# Reading a minibinder's interface with a Planctomycetota protein

A phenylalanine flanked by aspartates marks this site on the target, a carboxypeptidase regulatory-like domain-containing protein from a Planctomycetota bacterium. The binder is a 79-residue miniprotein that meets it with two helices.

Target sequence: MGLTRRLLWRSTPVLLLLTAVGCGAGTSEDLASVAGRVTCGMKPLAGAVVEFQPLERGGSPSSGTTDENGDYELMYSFDAPGAMVGDHVVRIRTARTDFDDQGNEIQLEERVPAEFNARSTLRRTVEPGDNRFDFDLPLPVD

Starting binder: DENEEIARHYYRRYLEFRLFYLIMRSRHKILRYLLKKNAGDKGIAEALEKELEKTRKKMRDYYNMMFYFIMVYFKALAQ

Computed backbone of the complex, before any changes:
Amino acid sequence: MGLTRRLLWRSTPVLLLLTAVGCGAGTSEDLASVAGRVTCGMKPLAGAVVEFQPLERGGSPSSGTTDENGDYELMYSFDAPGAMVGDHVVRIRTARTDFDDQGNEIQLEERVPAEFNARSTLRRTVEPGDNRFDFDLPLPVD
Amino acid sequence: DENEEIARHYYRRYLEFRLFYLIMRSRHKILRYLLKKNAGDKGIAEALEKELEKTRKKMRDYYNMMFYFIMVYFKALAQ
């Protein structure tokens, strides 16, 4: 009874110190929810990484990986969903490091034209609130 | 110096994602061990396979983000 209350009171100053140390970490960024779907030739594009890179210098990107239905949700950090409010360059790629059932690294091949990743000019503006951005890519480059 | 502040910010982001990647990698090893121990129970094995896939997804996401941040860190230093 008294131990738990004392531990909670002692922990409060530590939490305040941690938040003070974190003020320069950019945790005060305005984040907004971003989700959507990626398709290619009317079919879901599964396993694609969607990256939103802020145009603001020094801004941190958000990313998400599409599922079997081509759906994605952006994550800014471990448990912080969304992306910074503002203008972004969007990159979509399938080339990335993946992991097999044993946890070994495997390199996945790029299946998305460079115009949507390395040479991307896709731009979207993230606004406060919930954002939905769907991307329908032209037929795959075979 | 503004460039140094940006580089330090990217390096902190790299360290954060590296830490969480390493945690997920360890979780993956533990889950694989549990799957081997419970392979005879179909219900438990299926649940563990789902958790393994969720863990691999997080490993993929965090690994690729940490790689991104270490690359932009070096880019900021080279200017």
């Amino acid at each position: 009874m008294g131990l738990t209350r004392r531990l909670l009171w002692r922990s409060t100053p530590v939490l305040l110190l941690l938040t003070a140390v974190g003020c320069g970490a950019g945790t005060s960024e305005d984040l907004a929810s971003v989700a959507g779907r990626v398709t290619c030739g009317m079919k879901p594009l599964a396993g694609a990484v969607v990256e939103f890179q802020p145009l603001e210098r020094g801004g941190s990107p958000s990313s998400g990986t599409t599922d079997e239905n081509g759906d994605y949700e952006l994550m800014y950090s471990f448990d912080a969903p969304g992306a910074m409010v503002g203008d972004h360059v969007v990159r979509i790629r399938t080339a990335r490091t993946d992991f097999d059932d044993q946890g070994n690294e495997i390199q996945l091949e790029e299946r998305v034209p460079a115009e949507f990743n390395a040479r991307s000019t896709l731009r979207r503006t993230v606004e406060p609130g919930d954002n939905r951005f769907d991307f329908d890519l032209p037929l795959p480059v075979d | 110096d503004e460039n140094e502040e940006i580089a330090r910010h990217y390096y902190r982001r790299y360290l954060e994602f590296r830490l969480f990647y390493l945690i997920m990698r360890s979780r993956h090893k533990i889950l694989r061990y549990l799957l081997k121990k419970n392979a005879g129970d179909k219900g438990i094995a299926e649940a563990l396979e789902k958790e393994l896939e969720k863990t691999r997804k997080k490993m993929r996401d965090y690994y690729n983000m940490m790689f991104y941040f270490i690359m932009v860190y070096f880019k900021a230093l080279a200017q």

Nothing here has been tested at the bench, and all structures and binding effects are a model's predictions. Each mutant carries swaps in the binder and is compared with the reference, the best design up to that point.

## Along the target's Asp98 to Gln102 stretch

Q: Binder Glu5 has no steady target contact, while Arg32 hydrogen-bonds to and rests against target Gln102. Would E5R with R32L be a predicted gain or loss for binding?

A: A gain, and this mutant becomes the reference. Leu32 still lies against Gln102, so that hydrogen bond seems dispensable, and Arg5 makes no lasting contact. Binder Tyr10 adds a hydrogen bond to the target's Gly59 backbone, and binder Leu19 meets target Val21. Neither swap can be credited alone.

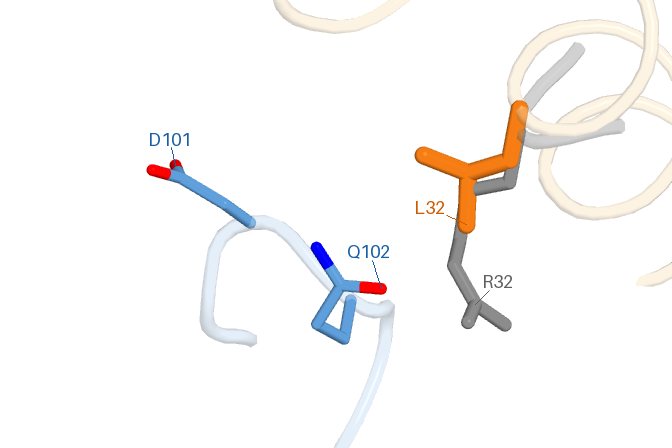
R32L beside target Asp101 and Gln102, with the old side chain gray, the new one orange and target residues blue. Each close-up shows one of several predicted models, with close polar atoms joined by dashes; the text counts only contacts that most of the models share.

Q: Binder Leu19 touches target Val21. Binder Arg60 lies against target Asp98 and Phe99, forming a salt bridge with Asp98 despite the like charge of nearby target Arg96. Is the L19R, R60V mutant predicted to bind more strongly or more weakly than the reference?

A: Far more weakly. Val60 still touches Asp98 and Phe99, but Arg19 finds no steady partner, and binder His28 and Arg56 lose packing on target Gln102 and Asp101, respectively. The missing salt bridge is a plausible cause, though L19R may contribute.

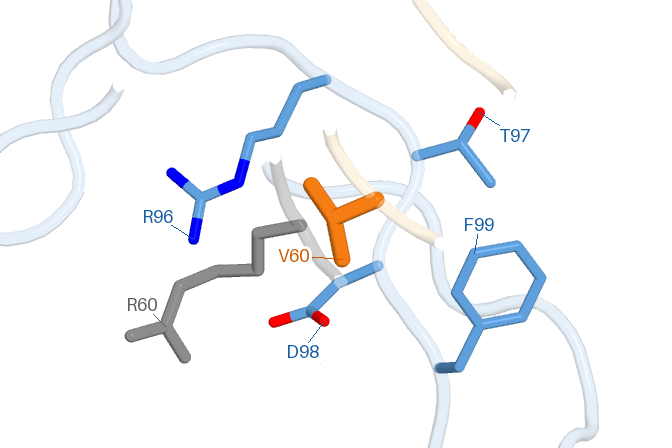
R60V with target Arg96, Thr97, Asp98 and Phe99.

Q: Binder Arg56 sits against target Phe99 and Asp101 and forms a salt bridge with the latter. Would R56I be expected to outcompete the reference?

A: No, it would plausibly lose by a wide margin. Ile56 touches both residues but cannot pair with a carboxylate. Binder His28 gains a hydrogen bond to the Asp101 backbone, while binder Arg60 loses touch with Phe99. Hydrophobic contact apparently cannot replace arginine's charge and reach.

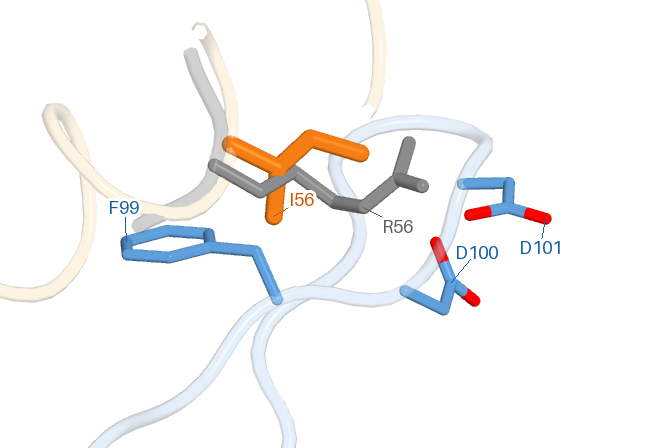
R56I with target Phe99, Asp100 and Asp101.

## Across the loops around Ser60, Phe78 and Asp101

Q: Binder His9 hydrogen-bonds to target Ser60, and binder Tyr10 covers target Gly58 while bonding to the Gly59 backbone. Would H9M with Y10D help or hurt predicted binding?

A: Hurt. Met9 only grazes Gly58, and Asp10 holds no steady contact. Binder Tyr62 gains a hydrogen bond to the target's Phe78 backbone, but binder Leu19 leaves target Val21. Glycines leave their backbone accessible, so this loop probably suits rings that can lie close and donate hydrogen bonds. Either swap could be responsible.

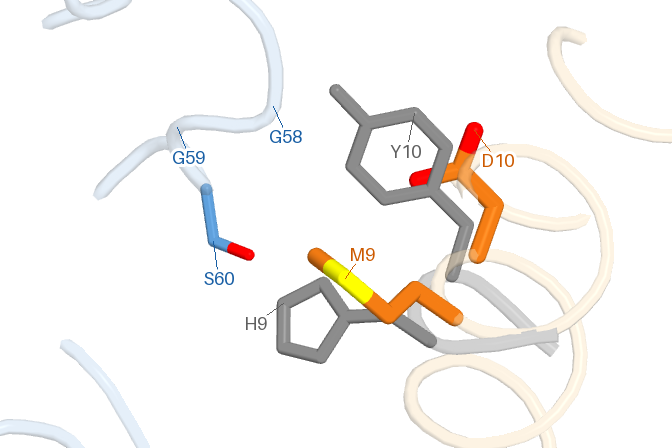
H9M and Y10D with target Gly58, Gly59 and Ser60.

Q: Binder Met59 nestles against target Phe99. Is M59Q a stronger or weaker binder in the model?

A: Much weaker, and the model cannot place it on the target with confidence. Glutamine is about as long as methionine, but its amide needs hydrogen-bond partners. The phenyl ring likely calls for a nonpolar neighbor here.

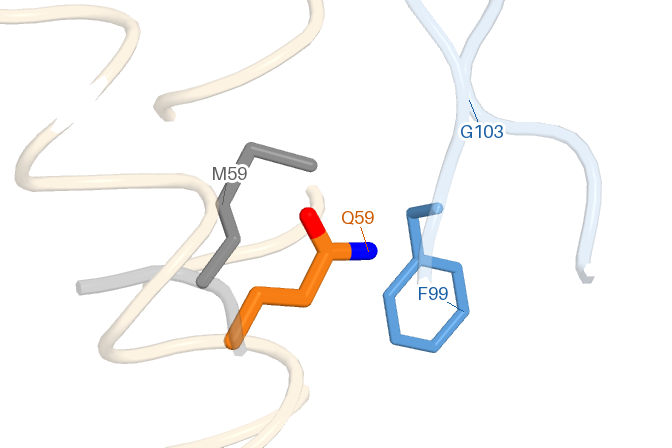
M59Q with target Phe99 and Gly103.

Q: Binder Met65 rests on target Ser63. Would M65Q be predicted to beat the reference to the target?

A: No, it would plausibly lose. Gln65 merely brushes target Ser63, Met75 and Tyr76, and the contact between binder Leu19 and target Val21 disappears. Methionine's flexible, nonpolar chain may settle into this patch more readily than an amide that prefers water.

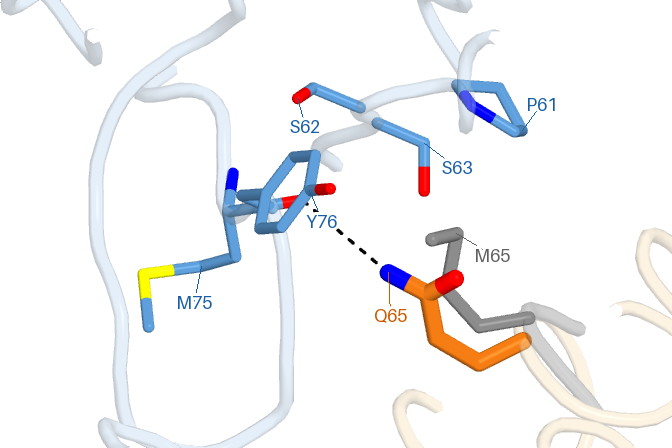
M65Q with target Pro61, Ser62, Ser63, Met75 and Tyr76.

Q: Binder Tyr62 leans on target Phe78. Would Y62D be a computed gain or loss?

A: A loss. Asp62 has no stable contact, and the binder shifts. Binder Glu2 and Arg5 make new contacts at the target's Arg57–Gly58 loop, while binder Asn3 and Ile6 lose theirs. A short, charged side chain is probably a poor substitute for a ring beside Phe78.

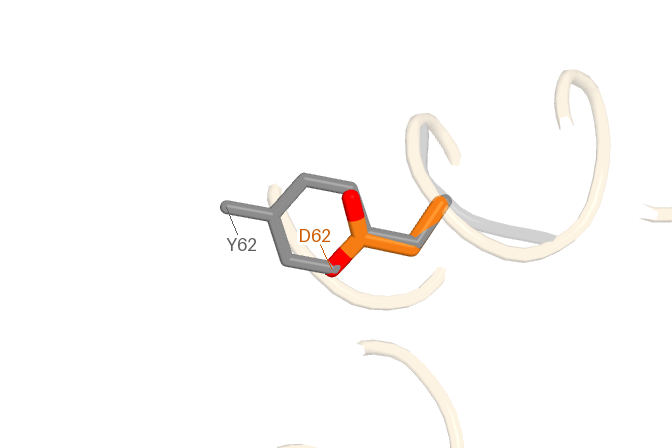
Y62D, with the old binder laid onto the new pose and no target residue near enough to draw.

Q: The reference still has Arg56, lying against target Phe99 and salt-bridged to target Asp101. Is R56S predicted to be stronger or weaker?

A: Far weaker, with no reliable binding pose. Serine can form hydrogen bonds, but it is uncharged and probably too short to reach Asp101, so polarity alone seems insufficient.

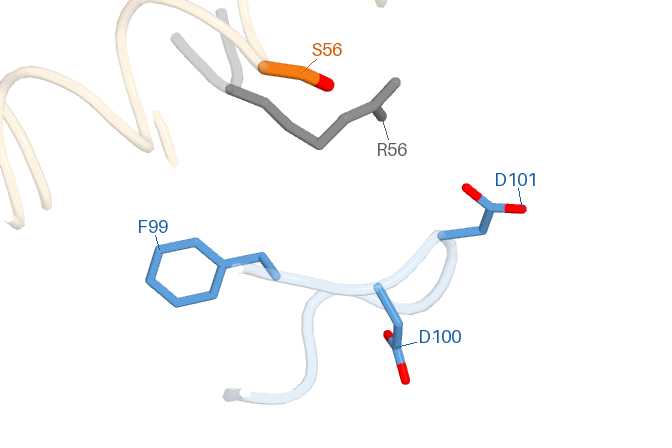
R56S with target Phe99, Asp100 and Asp101.

Q: R56A puts a methyl group in place of that same arginine, next to target Phe99 and Asp101. Would it be expected to outcompete the reference?

A: No, it would plausibly fall far behind, and its placement is again uncertain. Alanine favors helices, so a disrupted helix is an unlikely explanation. Isoleucine, serine and alanine all lack the long, positive side chain that Asp101 appears to want.

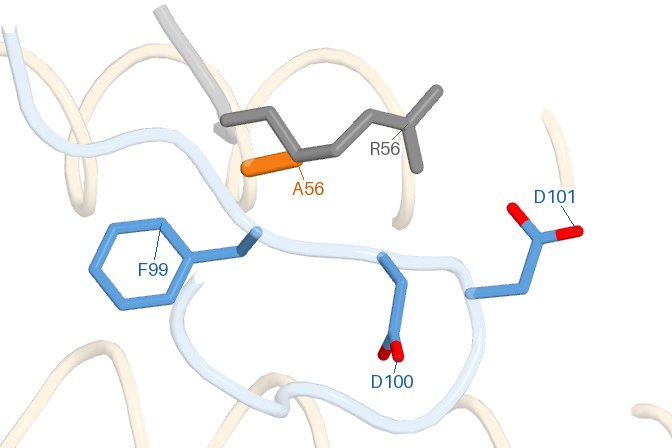
R56A with target Phe99, Asp100 and Asp101.

Q: Binder Tyr10 contacts target Gly58 and Gly59, while binder Arg13 hydrogen-bonds to target Ser60 and the Tyr76 backbone. Would Y10R with R13P raise or lower predicted binding?

A: Lower it. The pose moves, with Arg10 lying on Ser60 and Pro13 lacking a regular partner. Binder His9 loses its bond to Ser60, and binder Ile6 and Leu19 leave target Arg57 and Val21. Proline cannot make arginine's hydrogen bonds and may kink the helix, but its effect cannot be separated from the loss of Tyr10.

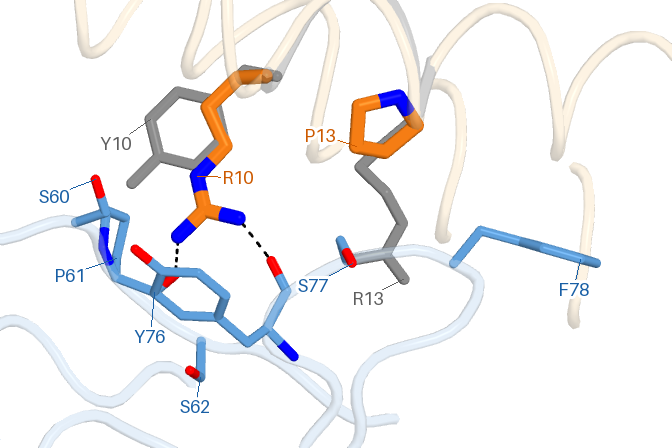
Y10R and R13P, with the old binder laid onto the new pose, near target Ser60, Pro61, Ser62, Tyr76, Ser77 and Phe78.

## Around Phe78, Pro61 and the neighboring strands

Q: Binder Phe20 touches target Gly22 and Phe78. Is F20Q a stronger or weaker binder in the prediction?

A: Stronger, and it becomes the reference. Gln20 keeps the Phe78 contact but not the one with Gly22, and binder Leu19 parts from target Val21. The contacts do not explain the gain, though they suggest that touching Val21 and Gly22 is optional.

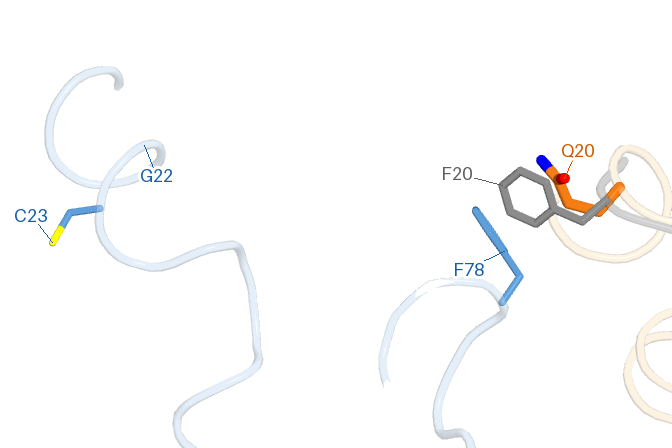
F20Q with target Gly22, Cys23 and Phe78.

Q: Binder Asn64 hydrogen-bonds to the backbone of target Thr97. Would N64T be predicted to outcompete the reference?

A: Yes, plausibly it would, and the swap is carried forward. Thr64 gives up that bond and sits against target Val49, while binder Met65 makes contact with target Ser63 and Met75. Threonine's methyl group likely suits the valine, and this snugger fit may outweigh the lost bond.

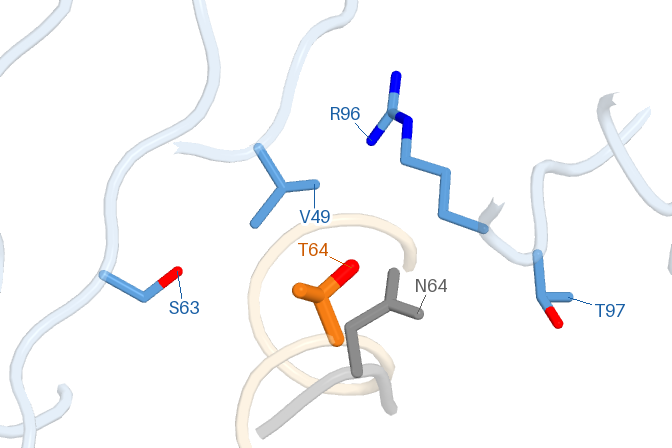
N64T with target Val49, Ser63, Arg96 and Thr97.

Q: Binder Tyr62 still leans on target Phe78. Would Y62F be a modelled gain or loss?

A: Neither one, so the reference keeps tyrosine. Phe62 maintains the Phe78 contact, although binder Met65 slips off target Met75. Set beside Y62D, this suggests that the ring matters and the hydroxyl adds little.

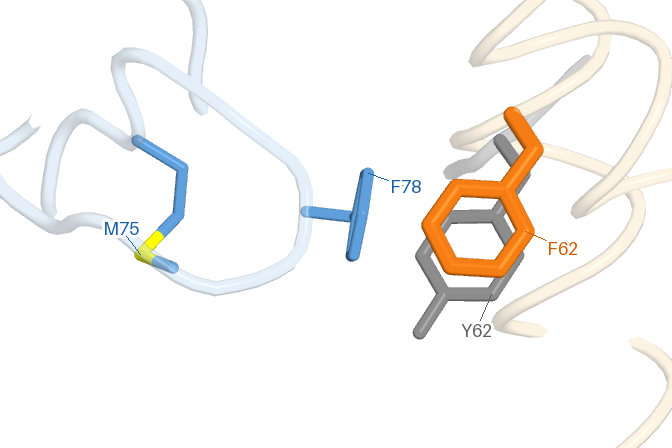
Y62F with target Met75 and Phe78.

Q: Binder Tyr68 lies on target Glu51 and Pro61 and hydrogen-bonds to target Gln53, while binder Ala76 has no steady contact. Is the Y68I, A76V mutant predicted to be stronger or weaker?

A: Stronger, and it takes over as the reference. Ile68 stays on Glu51 and Pro61 without the Gln53 bond, and Val76 remains out of steady contact. Binder Phe67 now meets target Arg93. A more compact residue 68 may let the helix settle against the strands, but neither swap is tested alone.

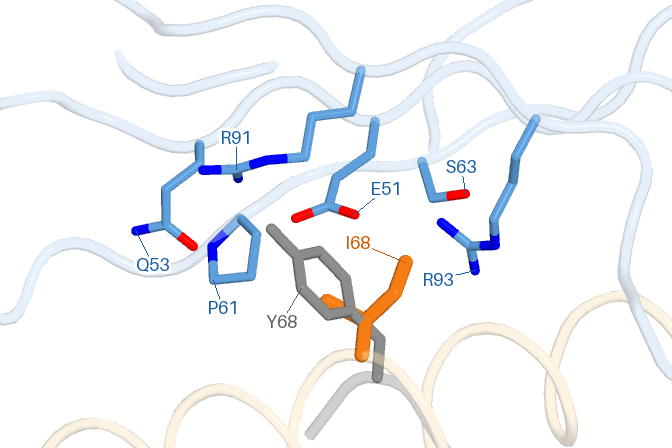
Y68I with target Glu51, Gln53, Pro61, Ser63, Arg91 and Arg93.

Q: Binder Phe69 covers target Ser60 and Pro61. Would F69H be expected to win out over the reference?

A: Plausibly not; they look evenly matched, and Phe69 stays. His69 keeps only the Pro61 contact, while binder Tyr10 and Met65 gain packing on target Gly59 and Ser62, respectively. Either flat ring seems able to sit against the proline.

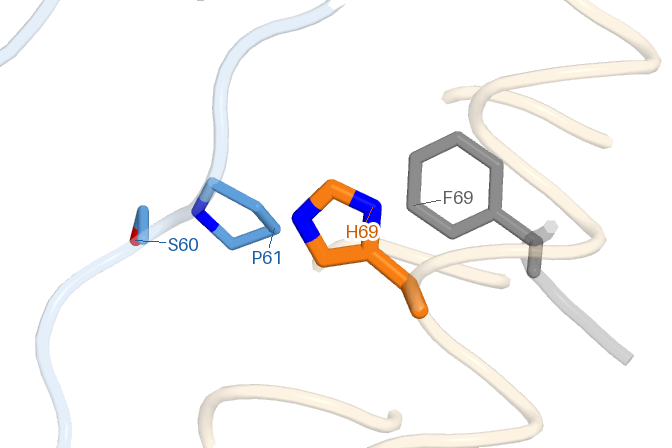
F69H with target Ser60 and Pro61.

Q: Binder Met24 has no lasting contact with the target. Would M24Q be a predicted gain or loss?

A: Neither, and the reference is unchanged. Gln24 also stays clear, though binder Tyr10 adds packing on target Gly59. The same substitution is costly at positions 59 and 65, probably because those methionines touch the target.

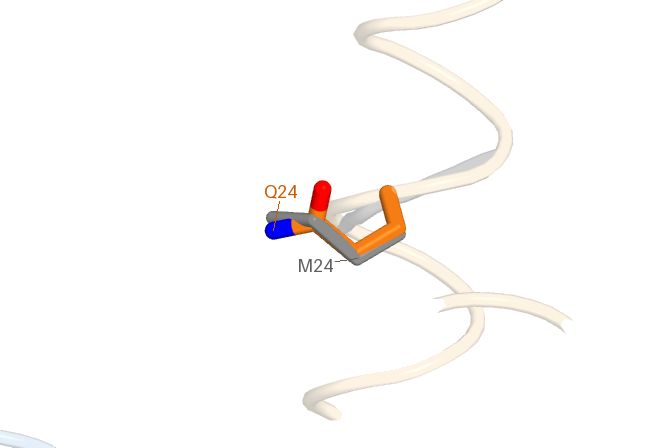
M24Q, with no target residue close enough to draw.

## The interface as a whole

The best design carries E5R, F20Q, R32L, N64T, Y68I and A76V. It is predicted to bind far better than the starting binder, with a confidently modelled interface.

Final binder: DENERIARHYYRRYLEFRLQYLIMRSRHKILLYLLKKNAGDKGIAEALEKELEKTRKKMRDYYTMMFIFIMVYFKVLAQ

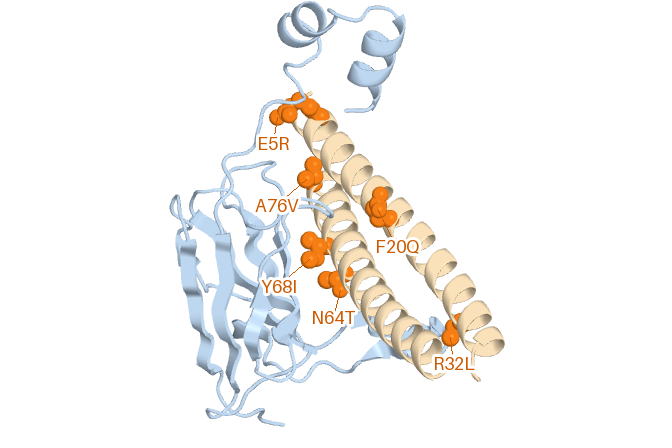
The final complex, with the target pale blue, the binder pale orange and side chains that differ from the start as orange spheres.

Above all, the predictions favor a nonpolar Met59 against target Phe99 and a long, positive Arg56 beside target Asp101. In the final model, that arginine bonds to the Asp101 backbone instead of forming a salt bridge, so its reach and hydrogen bonding may matter alongside its charge. Binder Arg60, paired with target Asp98, also looks worth keeping, although it is changed only alongside another swap.

Elsewhere, the predictions favor an aromatic ring at binder position 62 against target Phe78, methionine at 65 by target Ser63 and Met75, and threonine at 64 on target Val49. Near target Pro61, isoleucine fits at 68 and either phenylalanine or histidine at 69. Binder Gln20 is preferred to phenylalanine beside Phe78. Paired swaps also support keeping the binder's hydrogen-bonding His9, Tyr10 and Arg13 along the target's Gly58–Ser60 and Tyr76–Ser77 loops.

The predictions argue against short or hydrophobic replacements for binder Arg56, glutamine at 59 or 65, aspartate at 62 and, less certainly, proline within the first helix.